A tryptophan on a helix is the most distinctive residue of this site on Nlp, a transcriptional regulator from Burkholderiales. The binder is a nanobody, numbered sequentially rather than by an antibody scheme. All structures and binding outcomes here are computed, and none has been tested experimentally.

Target: MTMDTQKCMQPKDWHPADVKAALEKRGVSLRKLAKTHGYSHFQRVLTTHWWAAEQIVAAALGLRAEEIWPSRYEVSRERAKNRTSEVAPV

Starting nanobody: EVQLVESGGGLVQAGGSLRLSCAASGFTFSTLYDGWYRQAPGKQRVVVASILYTGITLYPDSVKGRFTISRDNAKNTVYLQMNSLKPEDTAVYYCAKIYSIPGYIEHWGQGTQVTVSS

Modelled complex:
Amino acid sequence: MTMDTQKCMQPKDWHPADVKAALEKRGVSLRKLAKTHGYSHFQRVLTTHWWAAEQIVAAALGLRAEEIWPSRYEVSRERAKNRTSEVAPV
Amino acid sequence: EVQLVESGGGLVQAGGSLRLSCAASGFTFSTLYDGWYRQAPGKQRVVVASILYTGITLYPDSVKGRFTISRDNAKNTVYLQMNSLKPEDTAVYYCAKIYSIPGYIEHWGQGTQVTVSS
């Protein structure tokens, strides 16, 4: 084994469609979460590290945010430009 | 059936402080989220503080550093400490509790008026 494929296999972030589908199966949507929690442009959570929105979505799914977006929660320099606790315009 | 009762609202001078309380009674389920919201006349209701089941708190920039949400599970009560109040904070304040049942069920209080005079 010259390179263990396990080294290249990391838990992957959920596909945006899978996040939306999981919410719909629970009777909720990103639009409903946005209204309930008072955010605009809430769909940006699907593509951008946005700690507060991630916590809201994870709670609605009964998961931790790192289970949905493992790459956003790595303790590494690759995530140096994440904007933790940044609040979307309201 | 869950009932939420807010208290602690009133008239206060700019720069002053108020502490709101939200007492829950009735059937209790696993709480997913507690929140404080406000609605000024002619405006949409907006969140001003959240506390998730994990204990994580969230605030919009407009109140960050001035408002603090806390929870006393023994009393089934959620608080909002509001400091450095501004006339812009004038609104009806509502508490909400959301349970982890499918459908994201929301329970709301009747609201308490907060008026901040200049």

Initially, the binder's CDR2 lies against that tryptophan, W51, and its helix, while CDR1, CDR3 and the framework gather around target T36 and H37. Each step mutates the parent, meaning the best design so far.

## Step 1: L32M/Y59M/E106Y

How does L32M/Y59M/E106Y look for binding?

Result: Unremarkable, with predicted binding about unchanged, so the parent stays. Binder position 106 trades a hydrogen bond to target T36 for packing on K32. Binder M32 settles against target A60, and M59 loses tyrosine's faint contact with target V87. The pose shifts, and gains may simply offset losses.

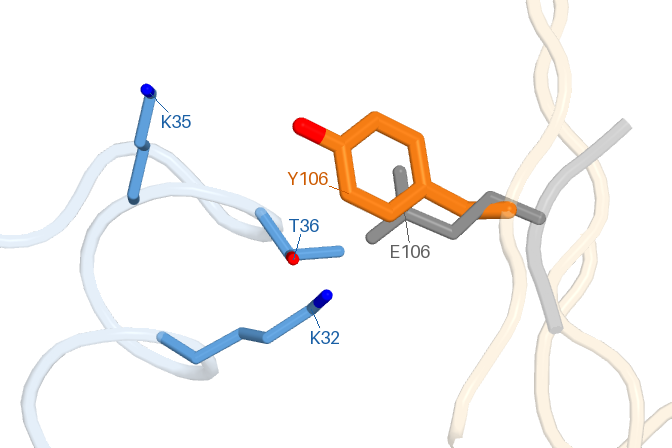
E106Y beside target K32, K35 and T36, with the old side chain gray, the new one orange and target residues blue. In every panel, a dashed line is a polar contact in that particular model; some don't hold up in repeat predictions, and the text doesn't count them.

## Step 2: L52G

Would L52G disrupt binding to the target?

Result: Yes, binding is predicted to suffer, and the parent stays. Binder L52, in CDR2, rests against target Q55, and with glycine the complex cannot be modelled reliably. The leucine probably supplies packing that holds this loop against the helix.

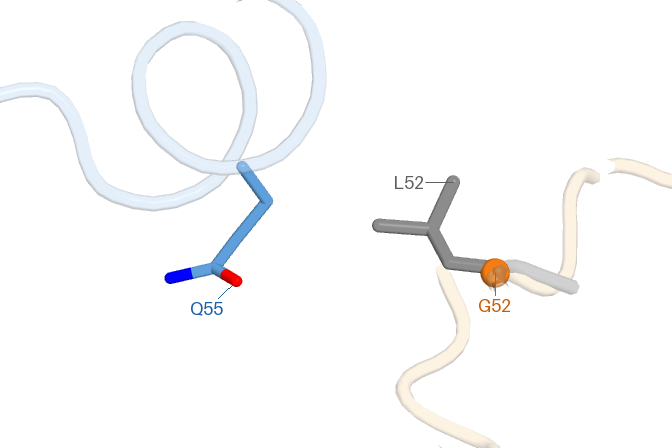
L52G near target Q55, laid onto the parent's pose.

## Step 3: I56L/Y59A/Y104E

How would you characterise the outcome of I56L/Y59A/Y104E?

Result: Impaired predicted binding, so none is kept. In the parent, binder I56 meets target W51, while binder Y104 lies against target V28, L33 and A60 and hydrogen-bonds to H37. The variant has no dependable pose. A charge on that nonpolar patch is a plausible cause, but the three mutations are not separated.

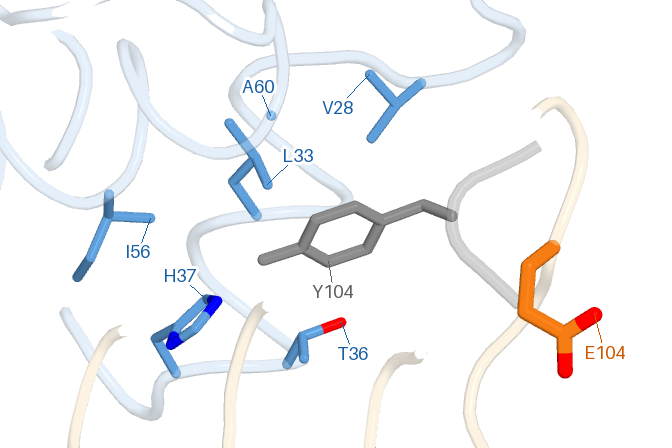
Y104E among target V28, L33, T36, H37, I56 and A60, laid onto the parent's pose.

## Step 4: L52P/Y104L

Is L52P/Y104L likely to hurt the interaction?

Result: Yes, it is predicted to hurt, and the parent stays. The placement becomes uncertain. Proline may forfeit leucine's contact with target Q55 and strain CDR2, while binder L104 cannot make tyrosine's hydrogen bond to target H37. This step alone cannot assign blame.

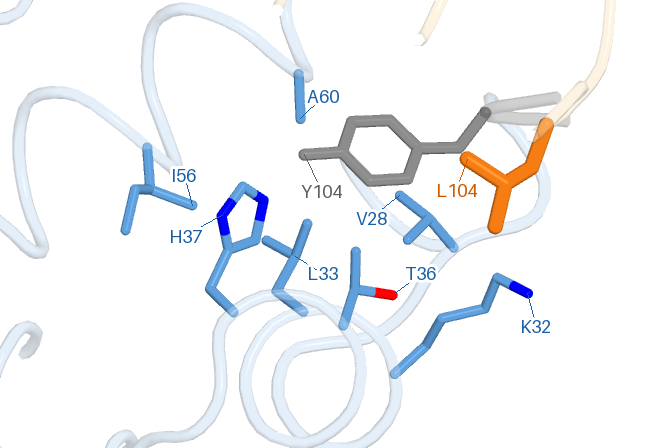
Y104L near target V28, K32, L33 and H37, laid onto the parent's pose.

## Step 5: Y59V

How does Y59V look for binding?

Result: Poor; predicted binding deteriorates, and tyrosine stays. Binder Y59 only grazes target V87, yet valine leaves no trustworthy pose. The contacts do not explain this loss.

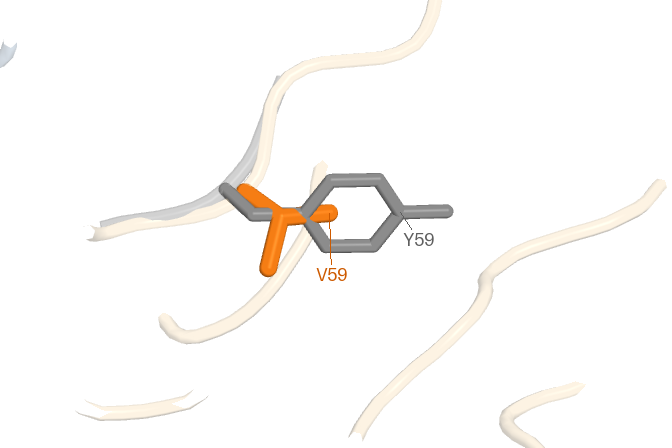
Y59V laid onto the parent's pose, with no target residue close enough to draw.

## Step 6: P102G

Would P102G disrupt binding?

Result: No, it enhances predicted binding and becomes the parent. Neither residue at this CDR3 position holds a contact with the target, but the pose shifts. Binder Y33 exchanges its hydrogen bond to target H37 for one to the backbone of target I56, and gains packing there and on A59. Binder Y104 leaves target A60. Removing proline's backbone constraint may let the nanobody seat itself better.

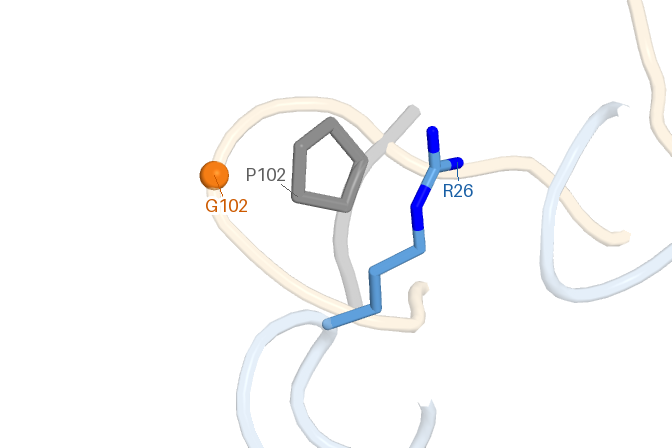
P102G near target R26.

## Step 7: Y33M/Y104S

How would you describe binding after Y33M/Y104S?

Result: Greatly impaired in the prediction, so the parent stays. Binder Y33 had touched target H37, I56, A59 and A60, hydrogen-bonding to the helix backbone, while binder Y104 had covered target V28 and L33. No convincing pose remains. Losing both rings probably strips away too much packing, though their shares are unknown.

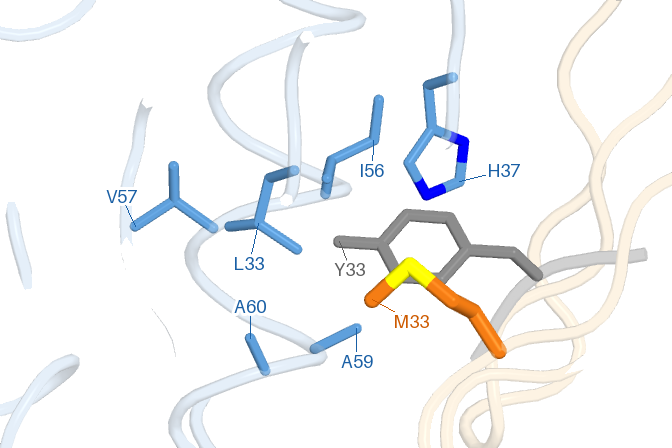
Y33M among target L33, H37, I56, V57, A59 and A60.

## Step 8: I98N

Is I98N likely to harm the interaction?

Result: Yes, weaker binding is expected, and isoleucine stays. Binder I98, in CDR3, only brushes target T36, yet asparagine leaves the placement unresolved. That contact explains little; perhaps the nonpolar side chain supports the loop's shape.

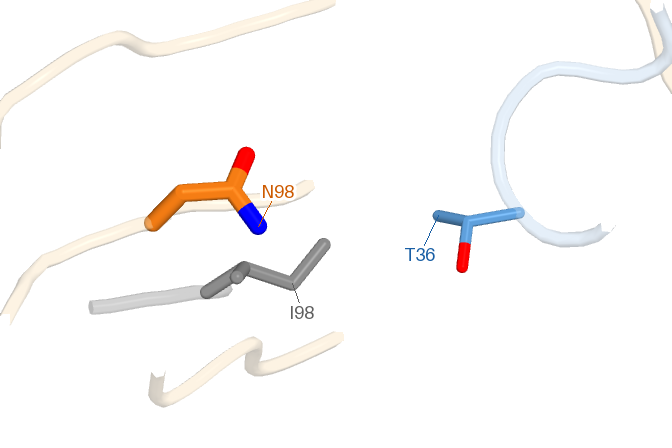
I98N near target T36.

## Step 9: Y53N

How does Y53N look for binding?

Result: Promising: predicted binding improves, and N53 is carried forward. Binder Y53 had leaned on target A59 and G62 and hydrogen-bonded to the backbone of L63, whereas asparagine merely skims A59. Binder Y104 gains a hydrogen bond to target T36, while binder Y33 loses its packing on target A59 and its bond to the A60 backbone. These contacts do not readily explain the gain, but a small polar residue may suit this edge of the site.

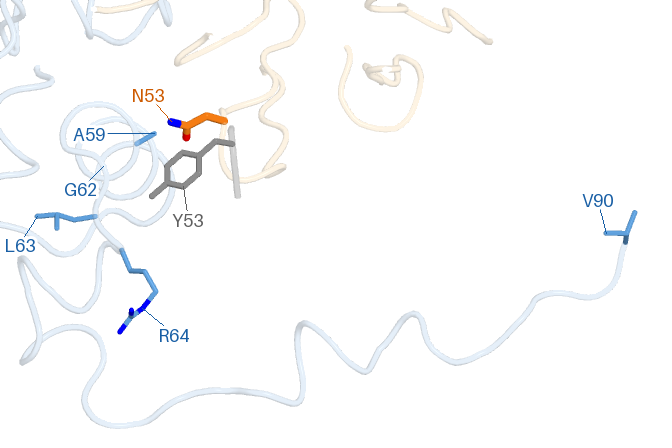
Y53N beside target A59, G62, L63, R64 and V90.

## Step 10: Y104S

Would Y104S on its own disrupt binding?

Result: Yes, predicted binding is severely disrupted, and the parent stays. Serine preserves the backbone hydrogen bond with target G27 but loses tyrosine's packing on V28, K32 and L33 and its hydrogen bond to T36. The side chain therefore seems to provide most of this position's value.

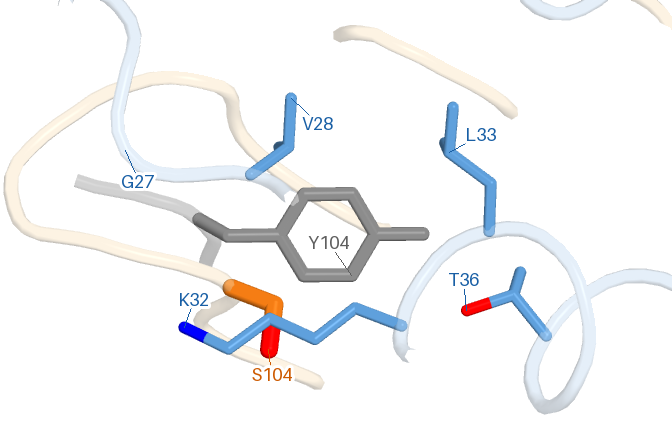
Y104S beside target G27, V28, K32, L33 and T36.

## Step 11: N53L

What is the binding outcome of N53L?

Result: Impaired binding in the model, so asparagine stays. Leucine loses the light touch on target A59, and the pose moves. Binder Y33 recovers the contacts lost in step 9, binder Y37 switches its hydrogen bond from target T36 to H37, and binder Y104 loses its own to T36. With both tyrosine and leucine trailing asparagine, hydrophobic bulk appears unhelpful here.

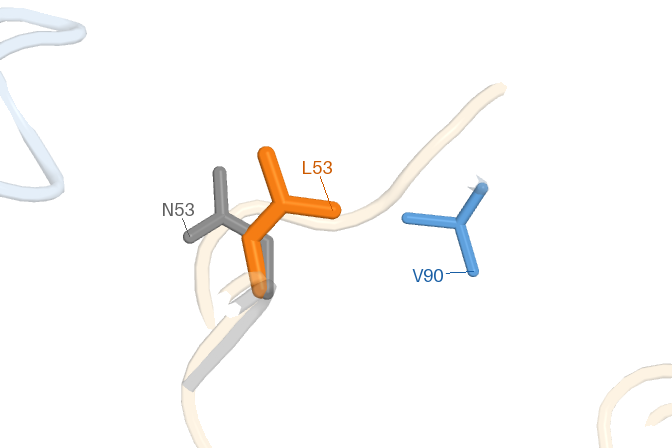
N53L near target V90, with the parent laid onto the new pose.

## Step 12: Y104D

Is Y104D likely to hurt the interaction?

Result: Yes, it is expected to, and the parent stays. Aspartate maintains none of tyrosine's contacts with target G27, V28, K32, L33 or T36. A short, charged side chain probably fits this largely nonpolar surface badly, despite the nearby lysine.

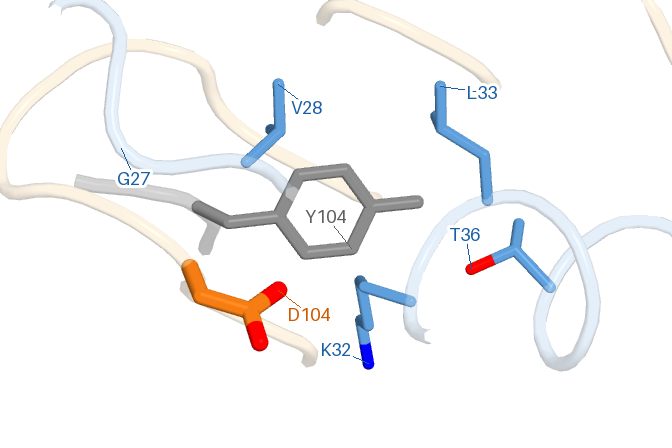
Y104D beside target G27, V28, K32, L33 and T36.

## Step 13: Y33F/Y104L

How does Y33F/Y104L look for binding?

Result: Promising: computed binding improves, and both mutations enter the parent. Binder F33 gives up tyrosine's contacts with target L33 and I56 and lies against T36 and H37. Binder L104 loses its predecessor's hydrogen bonds but still covers target V28, K32 and L33. Binder L32 and S50 gain packing on target A59 and H37, respectively.

Neither mutation earns sole credit, but together they suggest that nonpolar fit matters more than the hydroxyls. They also make L52P the likelier culprit in step 4.

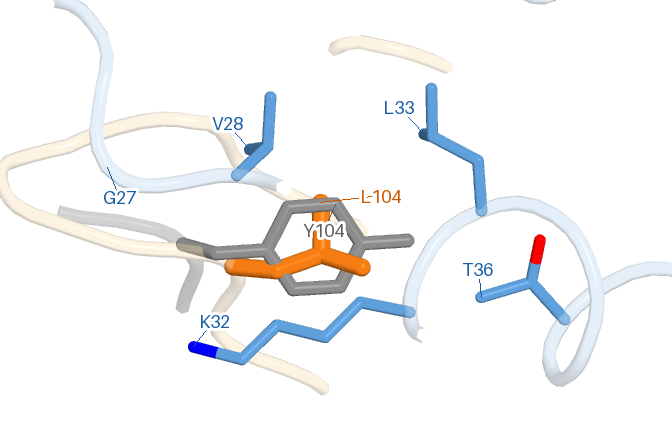
Y104L beside target G27, V28, K32, L33 and T36.

## Step 14: L32G

Would L32G disrupt binding?

Result: Yes, modelled binding falls sharply, and leucine stays. Binder L32, in CDR1, covers target A59 and A60, which glycine cannot reach. Binder S50 also loses its packing on target H37, and binder N53 a hydrogen bond to the backbone of target A59. The small alanines seem to need a substantial nonpolar partner.

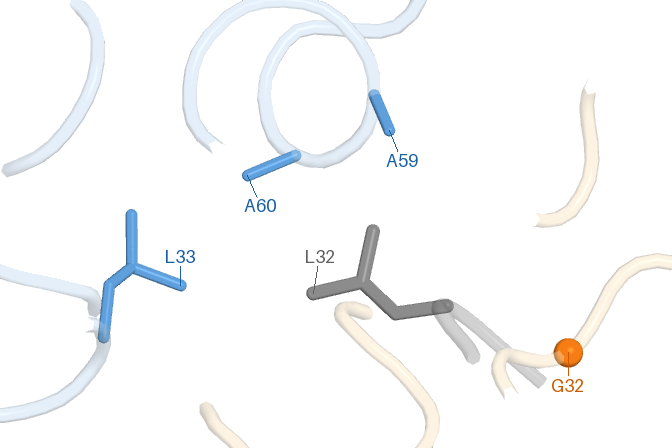
L32G near target L33, A59 and A60.

## Step 15: L32Y/T57L

How would you characterise the outcome of L32Y/T57L?

Result: Impaired predicted binding, so neither is kept. Binder Y32 still covers target A59 and A60, reaches L33, and hydrogen-bonds to target H37 and the I56 backbone. However, binder S50 loses its hydrogen bond and packing with H37. Binder position 57 just grazes target W51 either way. The larger ring may compete with S50, though T57L could also contribute.

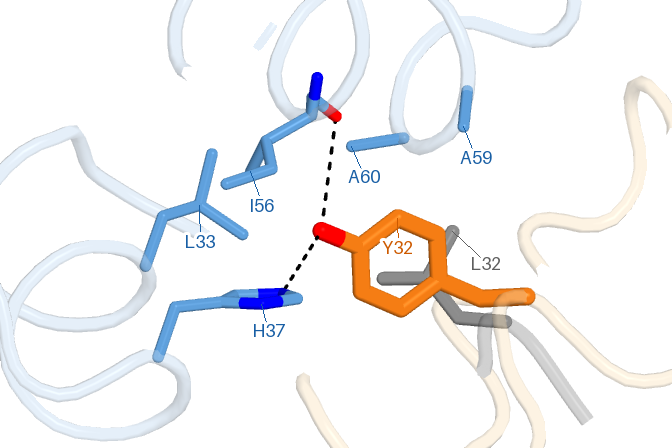
L32Y among target L33, H37, I56, A59 and A60.

## Step 16: S100L/G102W/G103S

Is S100L/G102W/G103S likely to hurt the interaction?

Result: No, it is predicted to help, and this variant becomes the parent. Binder position 100 swaps a hydrogen bond to the backbone of target R26 for packing against R26, V28 and A60. Binder W102 and S103 make only glancing contact around target G27, and binder L104 leaves target L33. The new leucine's nonpolar coverage is a plausible source of the gain, but no variant isolates it.

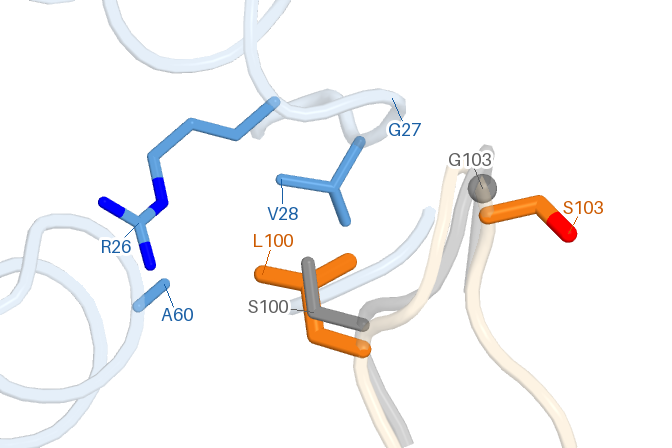
S100L/G103S beside target R26, G27, V28 and A60.

## Step 17: W102G/E106T

How does W102G/E106T look for binding?

Result: Unremarkable, with predicted binding much the same, so the parent stays. Tryptophan and glycine both skim target R26 and G27, and neither residue at binder position 106 engages the target. The tryptophan ring thus appears to add little.

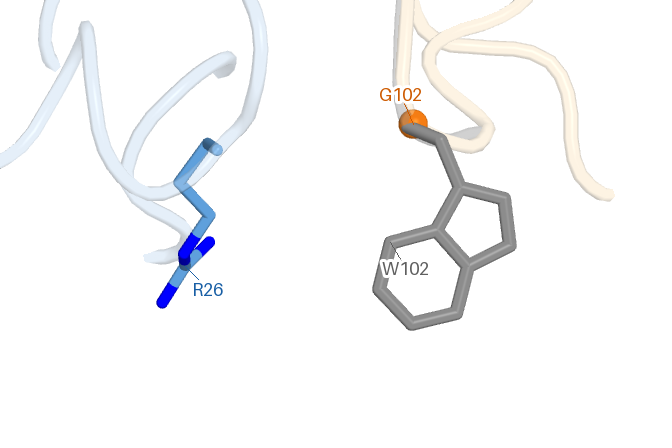
W102G near target R26.

## Step 18: F33G/L52H/I56L

Would F33G/L52H/I56L disrupt binding?

Result: Yes, predicted binding is badly disrupted, and the parent stays. Binder F33 had covered target T36 and H37, while binder L52 and I56 had lined target W51, Q55 and A59. The variant cannot be placed reliably. Disturbing the packing on both helices may be too much, but the individual effects are unresolved.

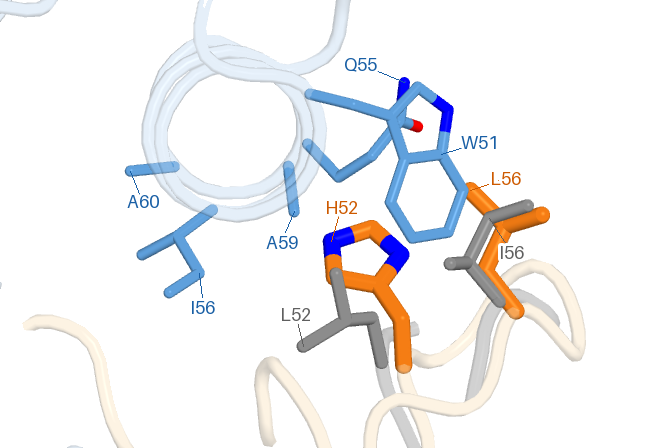
L52H/I56L near target W51, Q55, I56, A59 and A60, laid onto the parent's pose.

## What the target wants

The best design comes from step 16. It differs from the start by Y33F/Y53N/S100L/P102W/G103S/Y104L and is predicted to bind far better, with a confidently modelled interface.

Final nanobody: EVQLVESGGGLVQAGGSLRLSCAASGFTFSTLFDGWYRQAPGKQRVVVASILNTGITLYPDSVKGRFTISRDNAKNTVYLQMNSLKPEDTAVYYCAKIYLIWSLIEHWGQGTQVTVSS

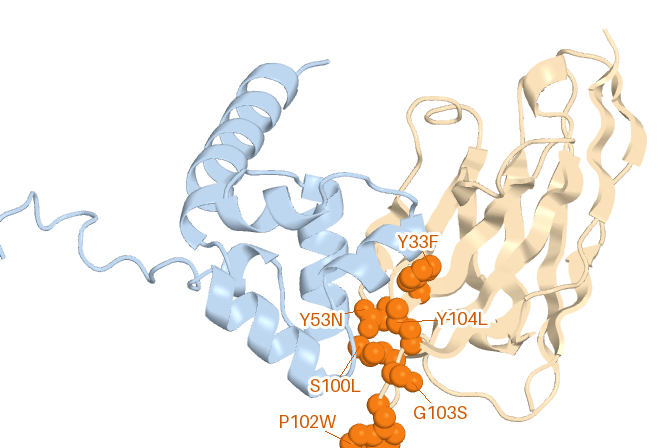
The whole final complex, with the target pale blue, the binder pale orange and side chains that differ from the start as orange spheres.

The predictions favor nonpolar coverage of the target's helices. In CDR1, that means leucine at 32 over target A59 and A60, and an aromatic ring at 33 against target T36 and H37. In CDR2, aliphatic L52, I56 and L58 line the helix bearing target W51 and Q55. In CDR3, leucines at 100 and 104 flank target V28. Hydrogen bonds from binder Y37 to the target T36 backbone and from binder S50 to target H37 supplement this packing.

At the margins, the predictions favor a small polar asparagine at binder position 53 and something other than proline at 102. They disfavor glycine at 32 or 52, short polar or acidic residues at 104, and the mutations Y59V and I98N, even though those two positions hardly meet the target.